# An Antibody Fv at the Arginine Face of an Anti-Sigma Factor Antagonist

An exposed arginine gave this binding site its character: a positive charge on a helix, with a second arginine close behind it and greasy side chains alongside. The target was an anti-sigma factor antagonist from Bacillales, and the binder was an antibody Fv.

Target sequence: MNLSVSVKEGENSNIAYVSGEVDVYTASKLKEALNPLAEQENKDLFVDLSDVEYIDSTGLGIFIGTLKITEKSGSRLKLKGLNDRVKRLFEITGLNEVIEIDGSKREEA

Starting Fv, VH then VL: VH: QVQLVESGAEVKKPGSSVKVSCKASGGSFDDYIMSWVRQAPGRGLEWMGRFFFIIGKANYAQNFPGRVTITADKSTSTVYMELRSLTSDDTAVYYCARNIFPVSMDVWGQGTMVTVSS VL: AIRMTQSPSTLSASVGDRVTITCRASQTIDDFLAWYQQKPGKAPKLLIYDTKRLQSGVPSRFSGSGSGTEFTLTISSLQPDDFATYYCQQVDSSKTLTFGQGTRLEIK

This is the structural model for those sequences.
Amino acid sequence: MNLSVSVKEGENSNIAYVSGEVDVYTASKLKEALNPLAEQENKDLFVDLSDVEYIDSTGLGIFIGTLKITEKSGSRLKLKGLNDRVKRLFEITGLNEVIEIDGSKREEA
Amino acid sequence: QVQLVESGAEVKKPGSSVKVSCKASGGSFDDYIMSWVRQAPGRGLEWMGRFFFIIGKANYAQNFPGRVTITADKSTSTVYMELRSLTSDDTAVYYCARNIFPVSMDVWGQGTMVTVSS
Amino acid sequence: AIRMTQSPSTLSASVGDRVTITCRASQTIDDFLAWYQQKPGKAPKLLIYDTKRLQSGVPSRFSGSGSGTEFTLTISSLQPDDFATYYCQQVDSSKTLTFGQGTRLEIK
Repeated sequence: MNLSVSVKEGENSNIAYVSGEVDVYTASKLKEALNPLAEQENKDLFVDLSDVEYIDSTGLGIFIGTLKITEKSGSRLKLKGLNDRVKRLFEITGLNEVIEIDGSKREEA
Repeated sequence: QVQLVESGAEVKKPGSSVKVSCKASGGSFDDYIMSWVRQAPGRGLEWMGRFFFIIGKANYAQNFPGRVTITADKSTSTVYMELRSLTSDDTAVYYCARNIFPVSMDVWGQGTMVTVSS
Repeated sequence: AIRMTQSPSTLSASVGDRVTITCRASQTIDDFLAWYQQKPGKAPKLLIYDTKRLQSGVPSRFSGSGSGTEFTLTISSLQPDDFATYYCQQVDSSKTLTFGQGTRLEIK
């Protein structure tokens, strides 16, 4: 088992800290951890991927599912801590156009 | 199981347009990407473009500049590919395919033969 | 645009043989590389994604490897059902999907 998720719950938001690999073997564990958080009404979900070195191309579907749930619950989904490979995976699929990714540049802040 | 069913074969004249449809059944439609891939007789596979349902946008291969339009109708679970200004070089089987998230095509339609001749 | 070149173009082999098909990229690419099998008159079938990940329902005799500019599909013990044409496919930061020209695997 090479995926773990720990959650920090807050008043207006939750943060899910993910570590390990997201692939066909671990995707269900990630889904089970994220779905209940995404279902919480009007409570934004932040997913920290700083300790994720690898995401299987089929594992990205979890984040689309999570996004759809947050849209129904009136919440936002935001991802952060993506490494360069994972960023490219989001870019080549176009997911960076629909899922908010924390990548603010200093000159834009 | 998700199945993709394409519209029937077409015979077209040069200079005209063709619009091929691809209807998905047996599963959720709006959480994946649909590609169009063609194959001329005896030739290899050529990717034409894709439609990303959750964005509601398409992107296209560069070798079809201004000739291809890919659209979708969520209510009927149908994606369309329109190819304009046809020439005999466009004679091919046209496949729709679902991109398994995010980069490979795991479910394919049966293919639509489009013949362009005078 | 990144070009993908497969070798060999045609391969003759016998049942039980170990075969290897190579796909070479015109420049370094990520591991977002897939392999497809296509039989005459049929749509392609996905075998391998992300260079080495086996698609559900694909026999374990199929495997993929590679990095950078060179990627391989290996069939460890060829079966009668494996005679087909094989294509590699990549996607890069330009969001363009590119297929190799294909390798026809024929029965000897």

That arginine was R85, its neighbor was R88, and the greasy patch included I64, L89, I92 and L95. Binder residues carry the prefix H: or L: for their chain, and residues without a prefix belong to the target. Numbers run sequentially along each chain. The structures were modelled, and every verdict on binding was likewise computed, from a structure prediction model's scoring of the interface; nothing was measured.

## The CDR-H3 tip and the charged rim

The first variant combined H:F101L, L:D30L and L:R53Y. H:F101 had packed against I64 and L95, L:D30 had formed a salt bridge with R88, and L:R53 had paired with D23 and hydrogen-bonded to Y54. Under these mutations, the predicted affinity of this binder moved downward, so the reference stayed as it was. H:L101 now met S57 and L60, L:L30 still packed on R88, and L:Y53 only grazed Y54. Losing two light-chain salt bridges at once may have contributed.

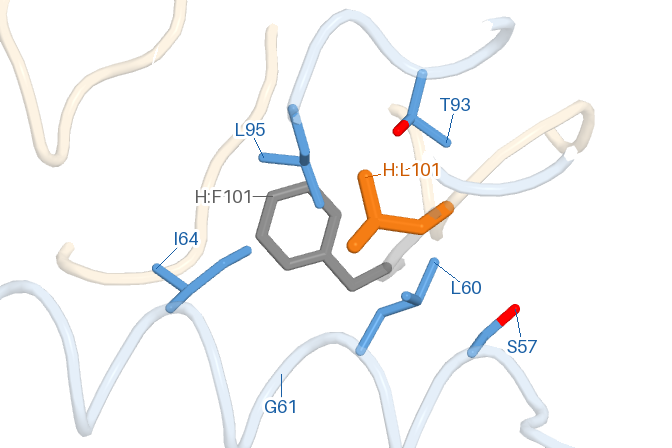
Close-up of H:F101L near S57, L60, I64 and L95, with the old side chain in gray, the new one in orange and the target's residues in blue. The close-ups each come from a single predicted structure, whose polar contacts are dashed; the description keeps to bonds found in a majority of the models.

The next variant carried H:R50Y, H:F101Y and L:D30Q. H:R50 had hydrogen-bonded to the backbone of I92; the other two residues had the contacts just described. Binding to the target after this trio was predicted to be unchanged, tentatively, and the reference was kept. H:Y50 preserved the bond to I92, while H:Y101 and L:Q30 made only light contacts, and L:R53 lost its bridge to D23. The preserved hydrogen bond may have helped offset those losses.

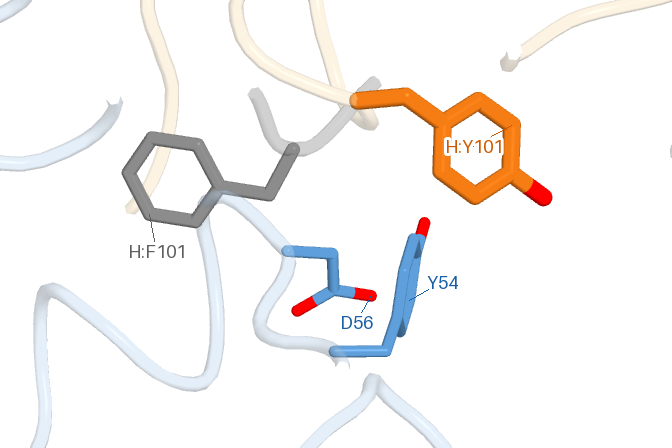
Close-up of H:F101Y near Y54 and D56, with the old binder laid onto the new pose.

Then came H:D30Q with L:V91M. H:D30 had formed a salt bridge with K68, and L:V91 had packed on I92. Entry for the H:D30Q and L:V91M variant of this binder. Verdict: equivalent binder, by prediction; the reference did not change. H:Q30 still lay against K68 and L:M91 against I92, although H:I54 lost its contact with I64. Both new side chains were long enough to keep their old partners, which probably limited the effect.

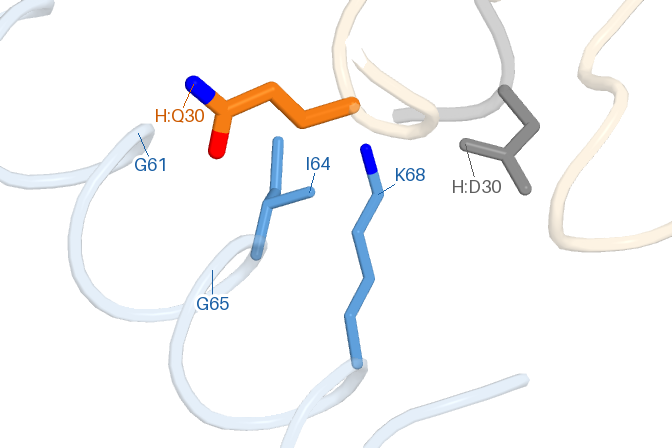
Close-up of H:D30Q near G61, I64, G65 and K68, with the old binder laid onto the new pose.

H:F101L returned with L:R53Y, this time leaving L:D30 in place. The old residues were again the phenylalanine on I64 and L95 and the arginine paired with D23. Under H:F101L and L:R53Y, the predicted affinity of this binder did not move, and the reference stood. H:L101 packed on S57, L:Y53 brushed Y54, and H:P102 lost L89. Only L:D30L separated this variant from the first, so that mutation probably carried a cost in this background.

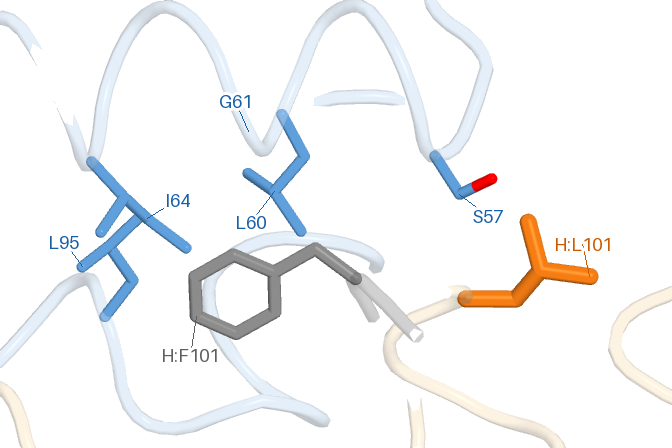
Close-up of H:F101L near S57, L60, G61, I64 and L95.

## CDR-H2 and the light-chain loops

Attention passed to H:F52Q and L:D50I. H:F52 had packed on L95, and L:D50 had sat lightly near Y54 and D56. Binding to the target after H:F52Q and L:D50I was predicted to be reduced, tentatively; the reference was retained. H:Q52 hydrogen-bonded to the backbone of T93, and L:I50 merely skimmed R85. L:R53 also lost D23. Trading an aromatic ring for a polar side chain probably weakened the greasy contact at L95.

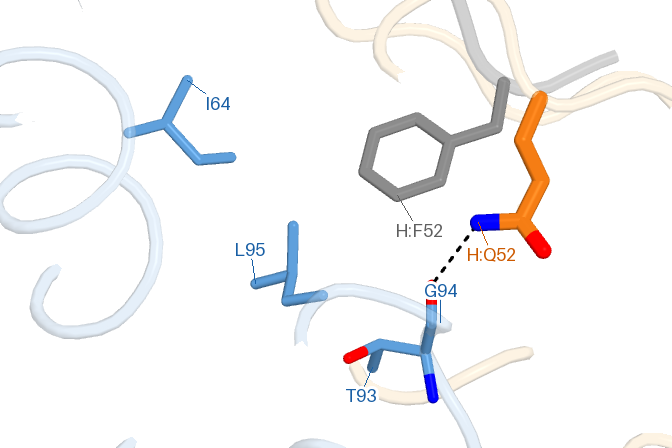
Close-up of H:F52Q near I64, T93, G94 and L95.

Another variant joined L:F32A, L:D50W and L:D92N. L:F32 had spanned R85, L89 and I92, while L:D50 and L:D92 had made only light contacts, the latter with I92. Entry for the L:F32A, L:D50W and L:D92N variant of this binder. Verdict: severely impaired binder, by prediction, so none of the three was carried forward. The model gave no placement reliable enough to read new contacts. Removing the bulky ring of L:F32 may have played a part.

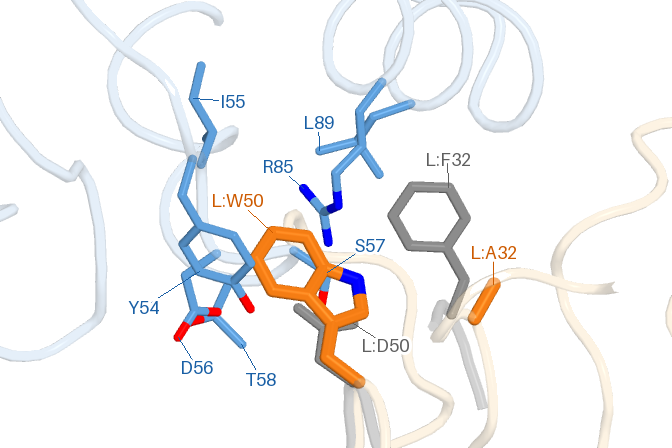
Close-up of L:F32A and L:D50W near Y54, D56, R85 and L89, with the variant laid onto the earlier design's pose.

H:S28P, H:D30S and H:F101L were tried together. H:S28 had touched K68 lightly, H:D30 had bridged to it, and H:F101 had covered I64 and L95. Under this set, the predicted affinity of this binder did not move, and the reference remained. H:P28 and H:S30 had no steady target contact, and H:L101 just reached S57. The contacts alone did not explain how such losses went without a predicted penalty.

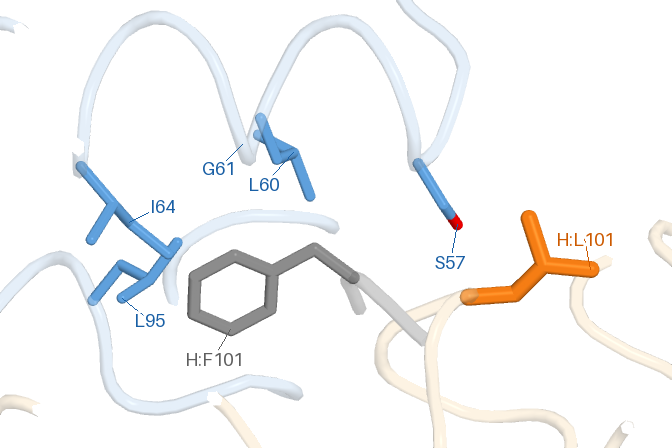
Close-up of H:F101L near S57, L60, G61, I64 and L95.

H:F101Y reappeared, now with L:Y49N. The phenylalanine had its usual place on I64 and L95, and L:Y49 had made slight contact with D56. Binding to the target after H:F101Y and L:Y49N was predicted to be unchanged, tentatively; the reference was not replaced. H:Y101 packed on S57, L:N49 hydrogen-bonded to S57, and L:R53 gained a salt bridge with E21. These polar gains may have balanced the lost greasy contacts.

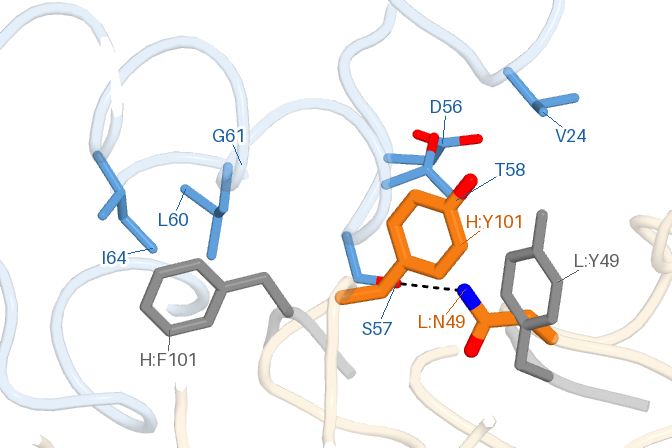
Close-up of H:F101Y and L:Y49N near D56, S57, L60 and I64.

The following variant held L:D30E, L:D50I and L:R53I. L:D30 had bridged to R88, L:D50 had lain near Y54 and D56, and L:R53 had paired with D23. Entry for the L:D30E, L:D50I and L:R53I variant of this binder. Verdict: severely impaired binder, by prediction, and the reference was kept. No dependable placement emerged, so the contacts could not say which mutation mattered.

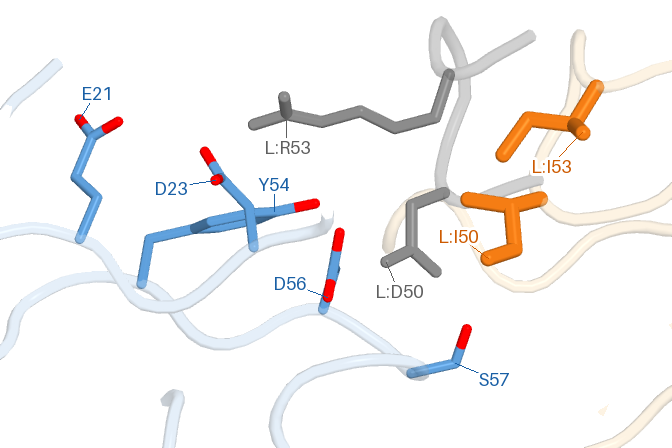
Close-up of L:D50I and L:R53I near E21, D23, Y54 and D56.

## Heavy-chain loops beside T93 and L95

H:I54Y was paired with H:I100L. H:I54 had packed on I64, and H:I100 had only touched T58. Under H:I54Y and H:I100L, the predicted affinity of this binder moved upward, and both mutations entered the new reference. H:Y54 packed on I64, T93 and L95 and hydrogen-bonded to the backbone of T93; H:L100 lightly met S57. The larger tyrosine, both aromatic and polar, likely helped, though H:I100L was not tested separately.

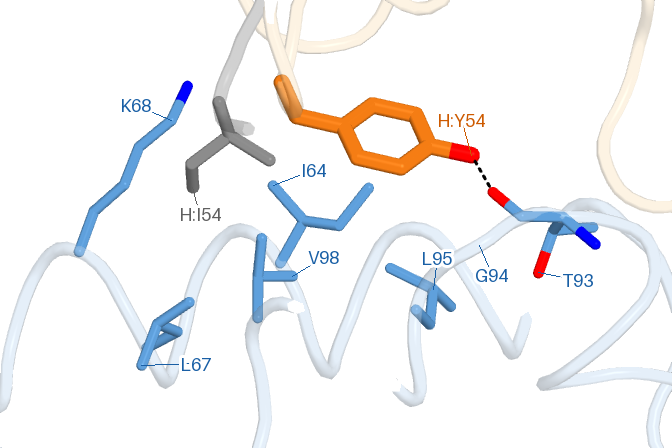
Close-up of H:I54Y near I64, K68, T93, L95 and V98.

On that reference came H:D30E, H:Y54G and L:F32W. H:D30 had bridged to K68, H:Y54 had the contacts just gained, and L:F32 had packed on R85, L89 and I92. Binding to the target after these mutations was predicted to be reduced, tentatively, leaving the reference in place. H:E30 and H:G54 made only weak contacts, while L:W32 kept its partners and added R88. Glycine has no side chain to replace tyrosine's reach, a likely part of the loss.

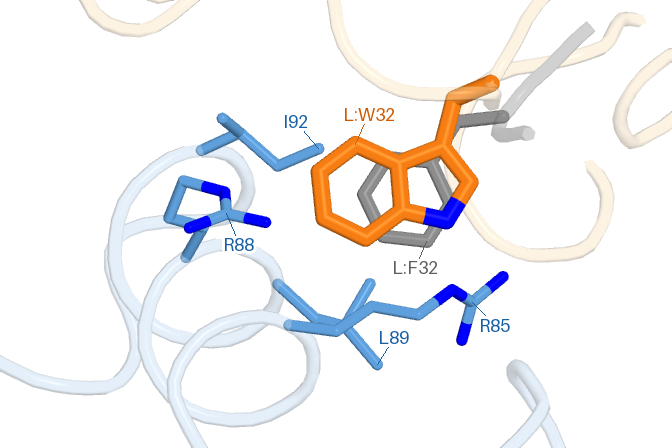
Close-up of L:F32W near R85, R88, L89 and I92.

H:N99S and H:P102S followed. H:N99 had no steady target contact, and H:P102 had packed on L89. Entry for the H:N99S and H:P102S variant of this binder. Verdict: improved binder, by prediction, and both serines joined the reference. H:S99 still had no steady contact, and H:S102 only touched S57 and T93. Elsewhere, H:F101 regained L95 and L:D50 bridged to R85, while L:K95 lost its bridge to E97. The serines' own contacts did not explain the gain.

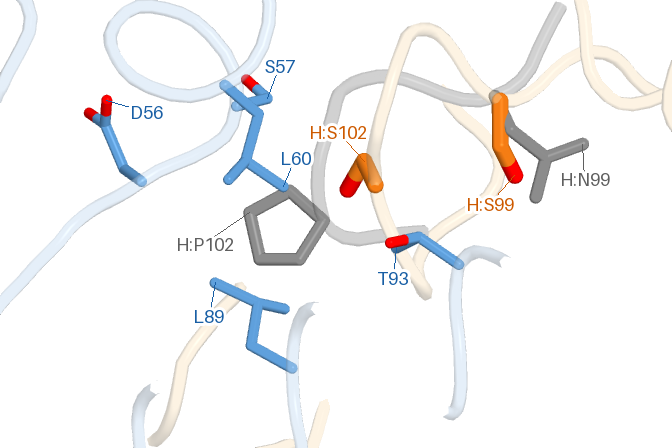
Close-up of H:N99S and H:P102S near D56, S57, L89 and T93.

Next were H:I33S, H:K57R and L:D30L. H:I33 had lightly touched T93, H:K57 had lain near E97, and L:D30 had bridged to R88. Under these three, the predicted affinity of this binder moved downward, and the reference was unchanged. H:S33 lost steady contact, H:R57 formed a salt bridge with E97, and L:L30 packed on R88. H:D31 also lost its bridge to K68. Swapping isoleucine for small, polar serine may have cost greasy surface near T93.

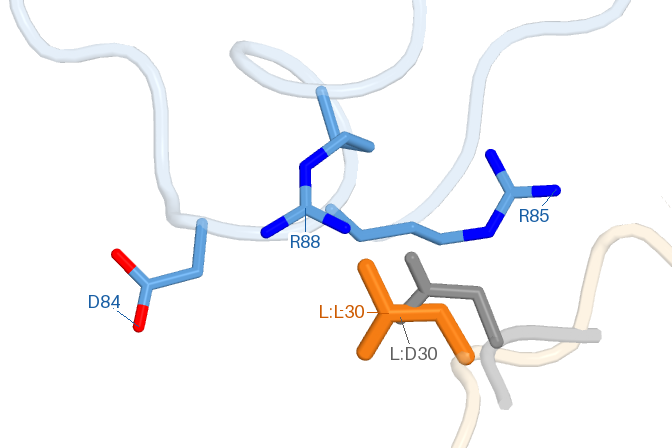
Close-up of L:D30L near D84, R85 and R88.

## Around R85, R88 and I92

H:R50S, L:D31E and L:D50Y were combined. H:R50 had hydrogen-bonded to the backbone of I92, L:D31 had bridged to R85, and L:D50 had bridged to R85 and hydrogen-bonded to Y54. Binding to the target after this combination was predicted to be reduced, tentatively; the reference held. H:S50 lost its contact, L:E31 kept the R85 bridge, and L:Y50 made only light contacts. L:R53 lost both E21 and D23. Serine was probably too short to replace H:R50.

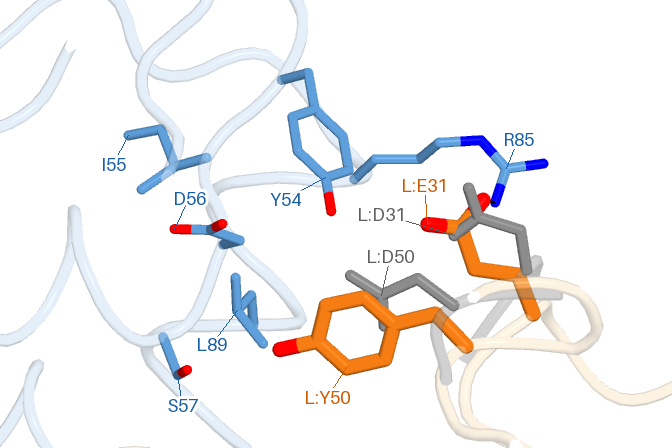
Close-up of L:D31E and L:D50Y near Y54, D56, S57, R85 and L89.

H:V103D, L:D31S and L:D50L came next. H:V103 had packed on I92, and the two aspartates had both bridged to R85. Entry for the H:V103D, L:D31S and L:D50L variant of this binder. Verdict: severely impaired binder, by prediction, with no change to the reference. H:D103 still packed on I92, L:S31 scarcely met R85, and L:L50 packed on Y54. Removing both negative partners of R85 probably hurt.

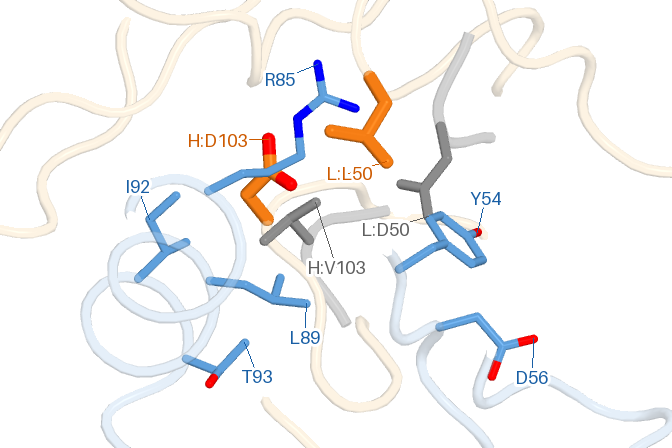
Close-up of H:V103D and L:D50L near Y54, R85, L89 and I92.

H:F52S, H:L100I and H:F101L were then introduced. H:F52 had packed on T93, H:L100 had touched S57, and H:F101 had covered L60, G61, I64 and L95. Under this trio, the predicted affinity of this binder moved downward, so the reference survived. H:S52 only touched T93, H:I100 resembled its predecessor, and H:L101 kept all but G61. The loss of the H:F52 ring is a plausible contributor.

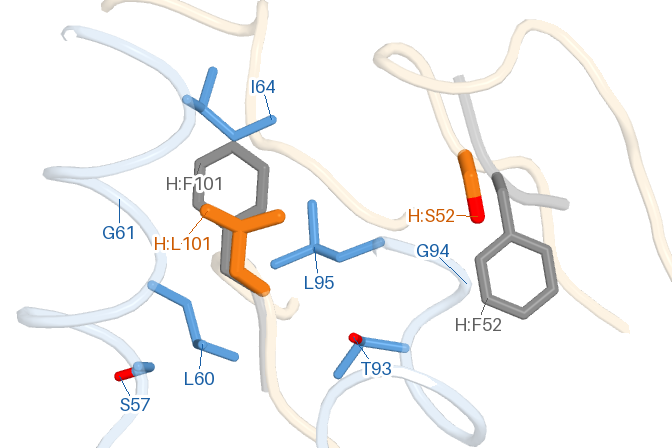
Close-up of H:F52S and H:F101L near S57, I64, T93 and L95.

A further variant brought H:D31N, H:V103Y and L:D30L. H:D31 had bridged to K68, H:V103 had packed on I92, and L:D30 had bridged to R88. Binding to the target after H:D31N, H:V103Y and L:D30L was predicted to be improved, tentatively, and all three entered the reference. H:N31 lightly touched I64 and K68, H:Y103 packed on I92, and L:L30 packed on R88, which L:F32 now also reached. The larger aromatic ring against I92 may have outweighed the lost charge pairs.

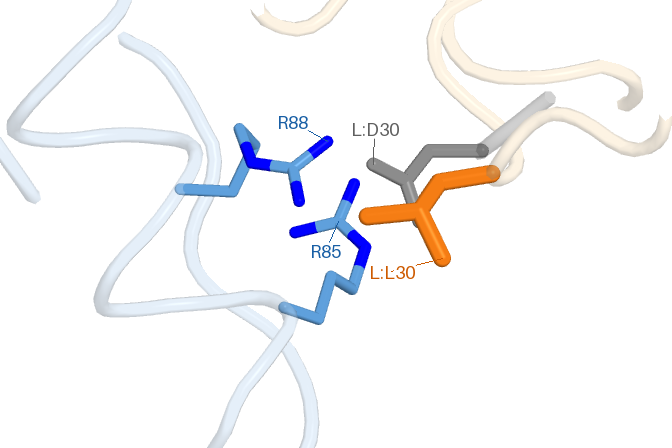
Close-up of L:D30L near R85 and R88.

L:D50G and L:R53T were applied to that reference. L:D50 had bridged to R85 and hydrogen-bonded to Y54; L:R53 had bridged to E21 and D23. Entry for the L:D50G and L:R53T variant of this binder. Verdict: impaired binder, by prediction, and neither mutation was adopted. Neither new residue kept steady contact, although L:K95 gained a bridge to E97. Losing charges at both positions together probably weakened the hold.

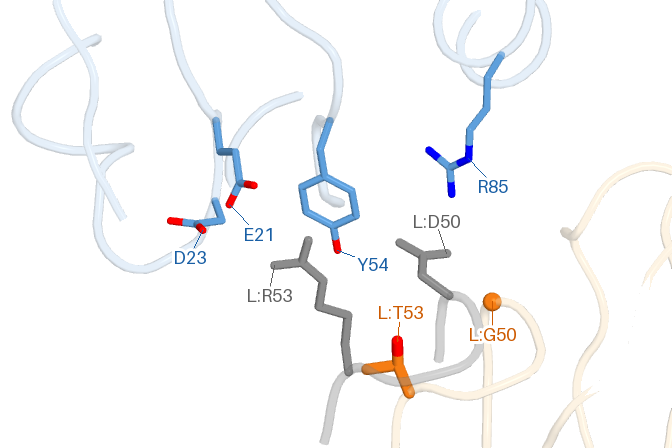
Close-up of L:D50G and L:R53T near E21, D23, Y54 and R85.

## The final design

The overall best was the reference carrying H:D31N, H:I54Y, H:N99S, H:I100L, H:P102S, H:V103Y and L:D30L. Its predicted binding was far better than the starting design's.

Final Fv, VH then VL: VH: QVQLVESGAEVKKPGSSVKVSCKASGGSFDNYIMSWVRQAPGRGLEWMGRFFFYIGKANYAQNFPGRVTITADKSTSTVYMELRSLTSDDTAVYYCARSLFSYSMDVWGQGTMVTVSS VL: AIRMTQSPSTLSASVGDRVTITCRASQTILDFLAWYQQKPGKAPKLLIYDTKRLQSGVPSRFSGSGSGTEFTLTISSLQPDDFATYYCQQVDSSKTLTFGQGTRLEIK

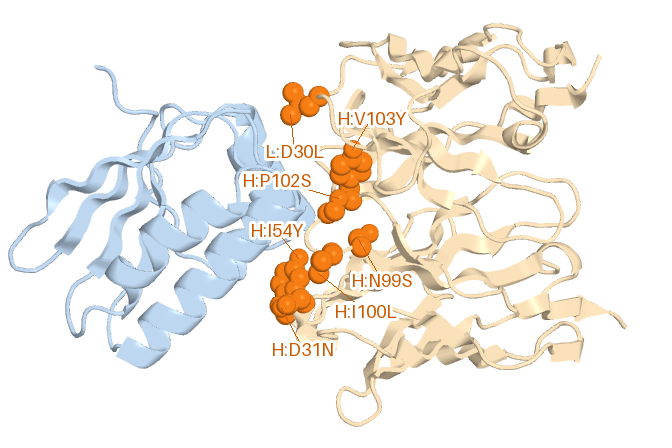
The whole final complex, with the target in pale blue, the binder in pale orange and the side chains that differ from the start as orange spheres.

## What this target wants from a binder

The predictions favored acids facing R85. L:D31 and L:D50 filled that role, and every variant that replaced either one ranked lower, always with other mutations present. L:R53, opposite E21 and D23, was best kept too, although L:R53Y was tolerated once.

They also favored broad, greasy or aromatic side chains over the patch. L:F32 and H:F52 were never replaced without a predicted loss. H:F101 tolerated leucine or tyrosine in some variants, but neither ranked higher. Tyrosine at H:54 and H:103 arrived in improved variants, while glycine and aspartate there arrived in poorer ones; partner mutations leave their individual shares uncertain. At H:50, a side chain able to reach the backbone of I92 looked useful: tyrosine was tolerated, serine was not.

Context mattered most at L:30. Leucine appeared costly in the starting background, yet it was part of the last improvement, so a salt bridge with R88 was not indispensable. The bridge to K68 from CDR-H1 also seemed dispensable. What the predictions advised against was stripping charge from L:31 and L:50, or shrinking the aromatic residues over the greasy patch.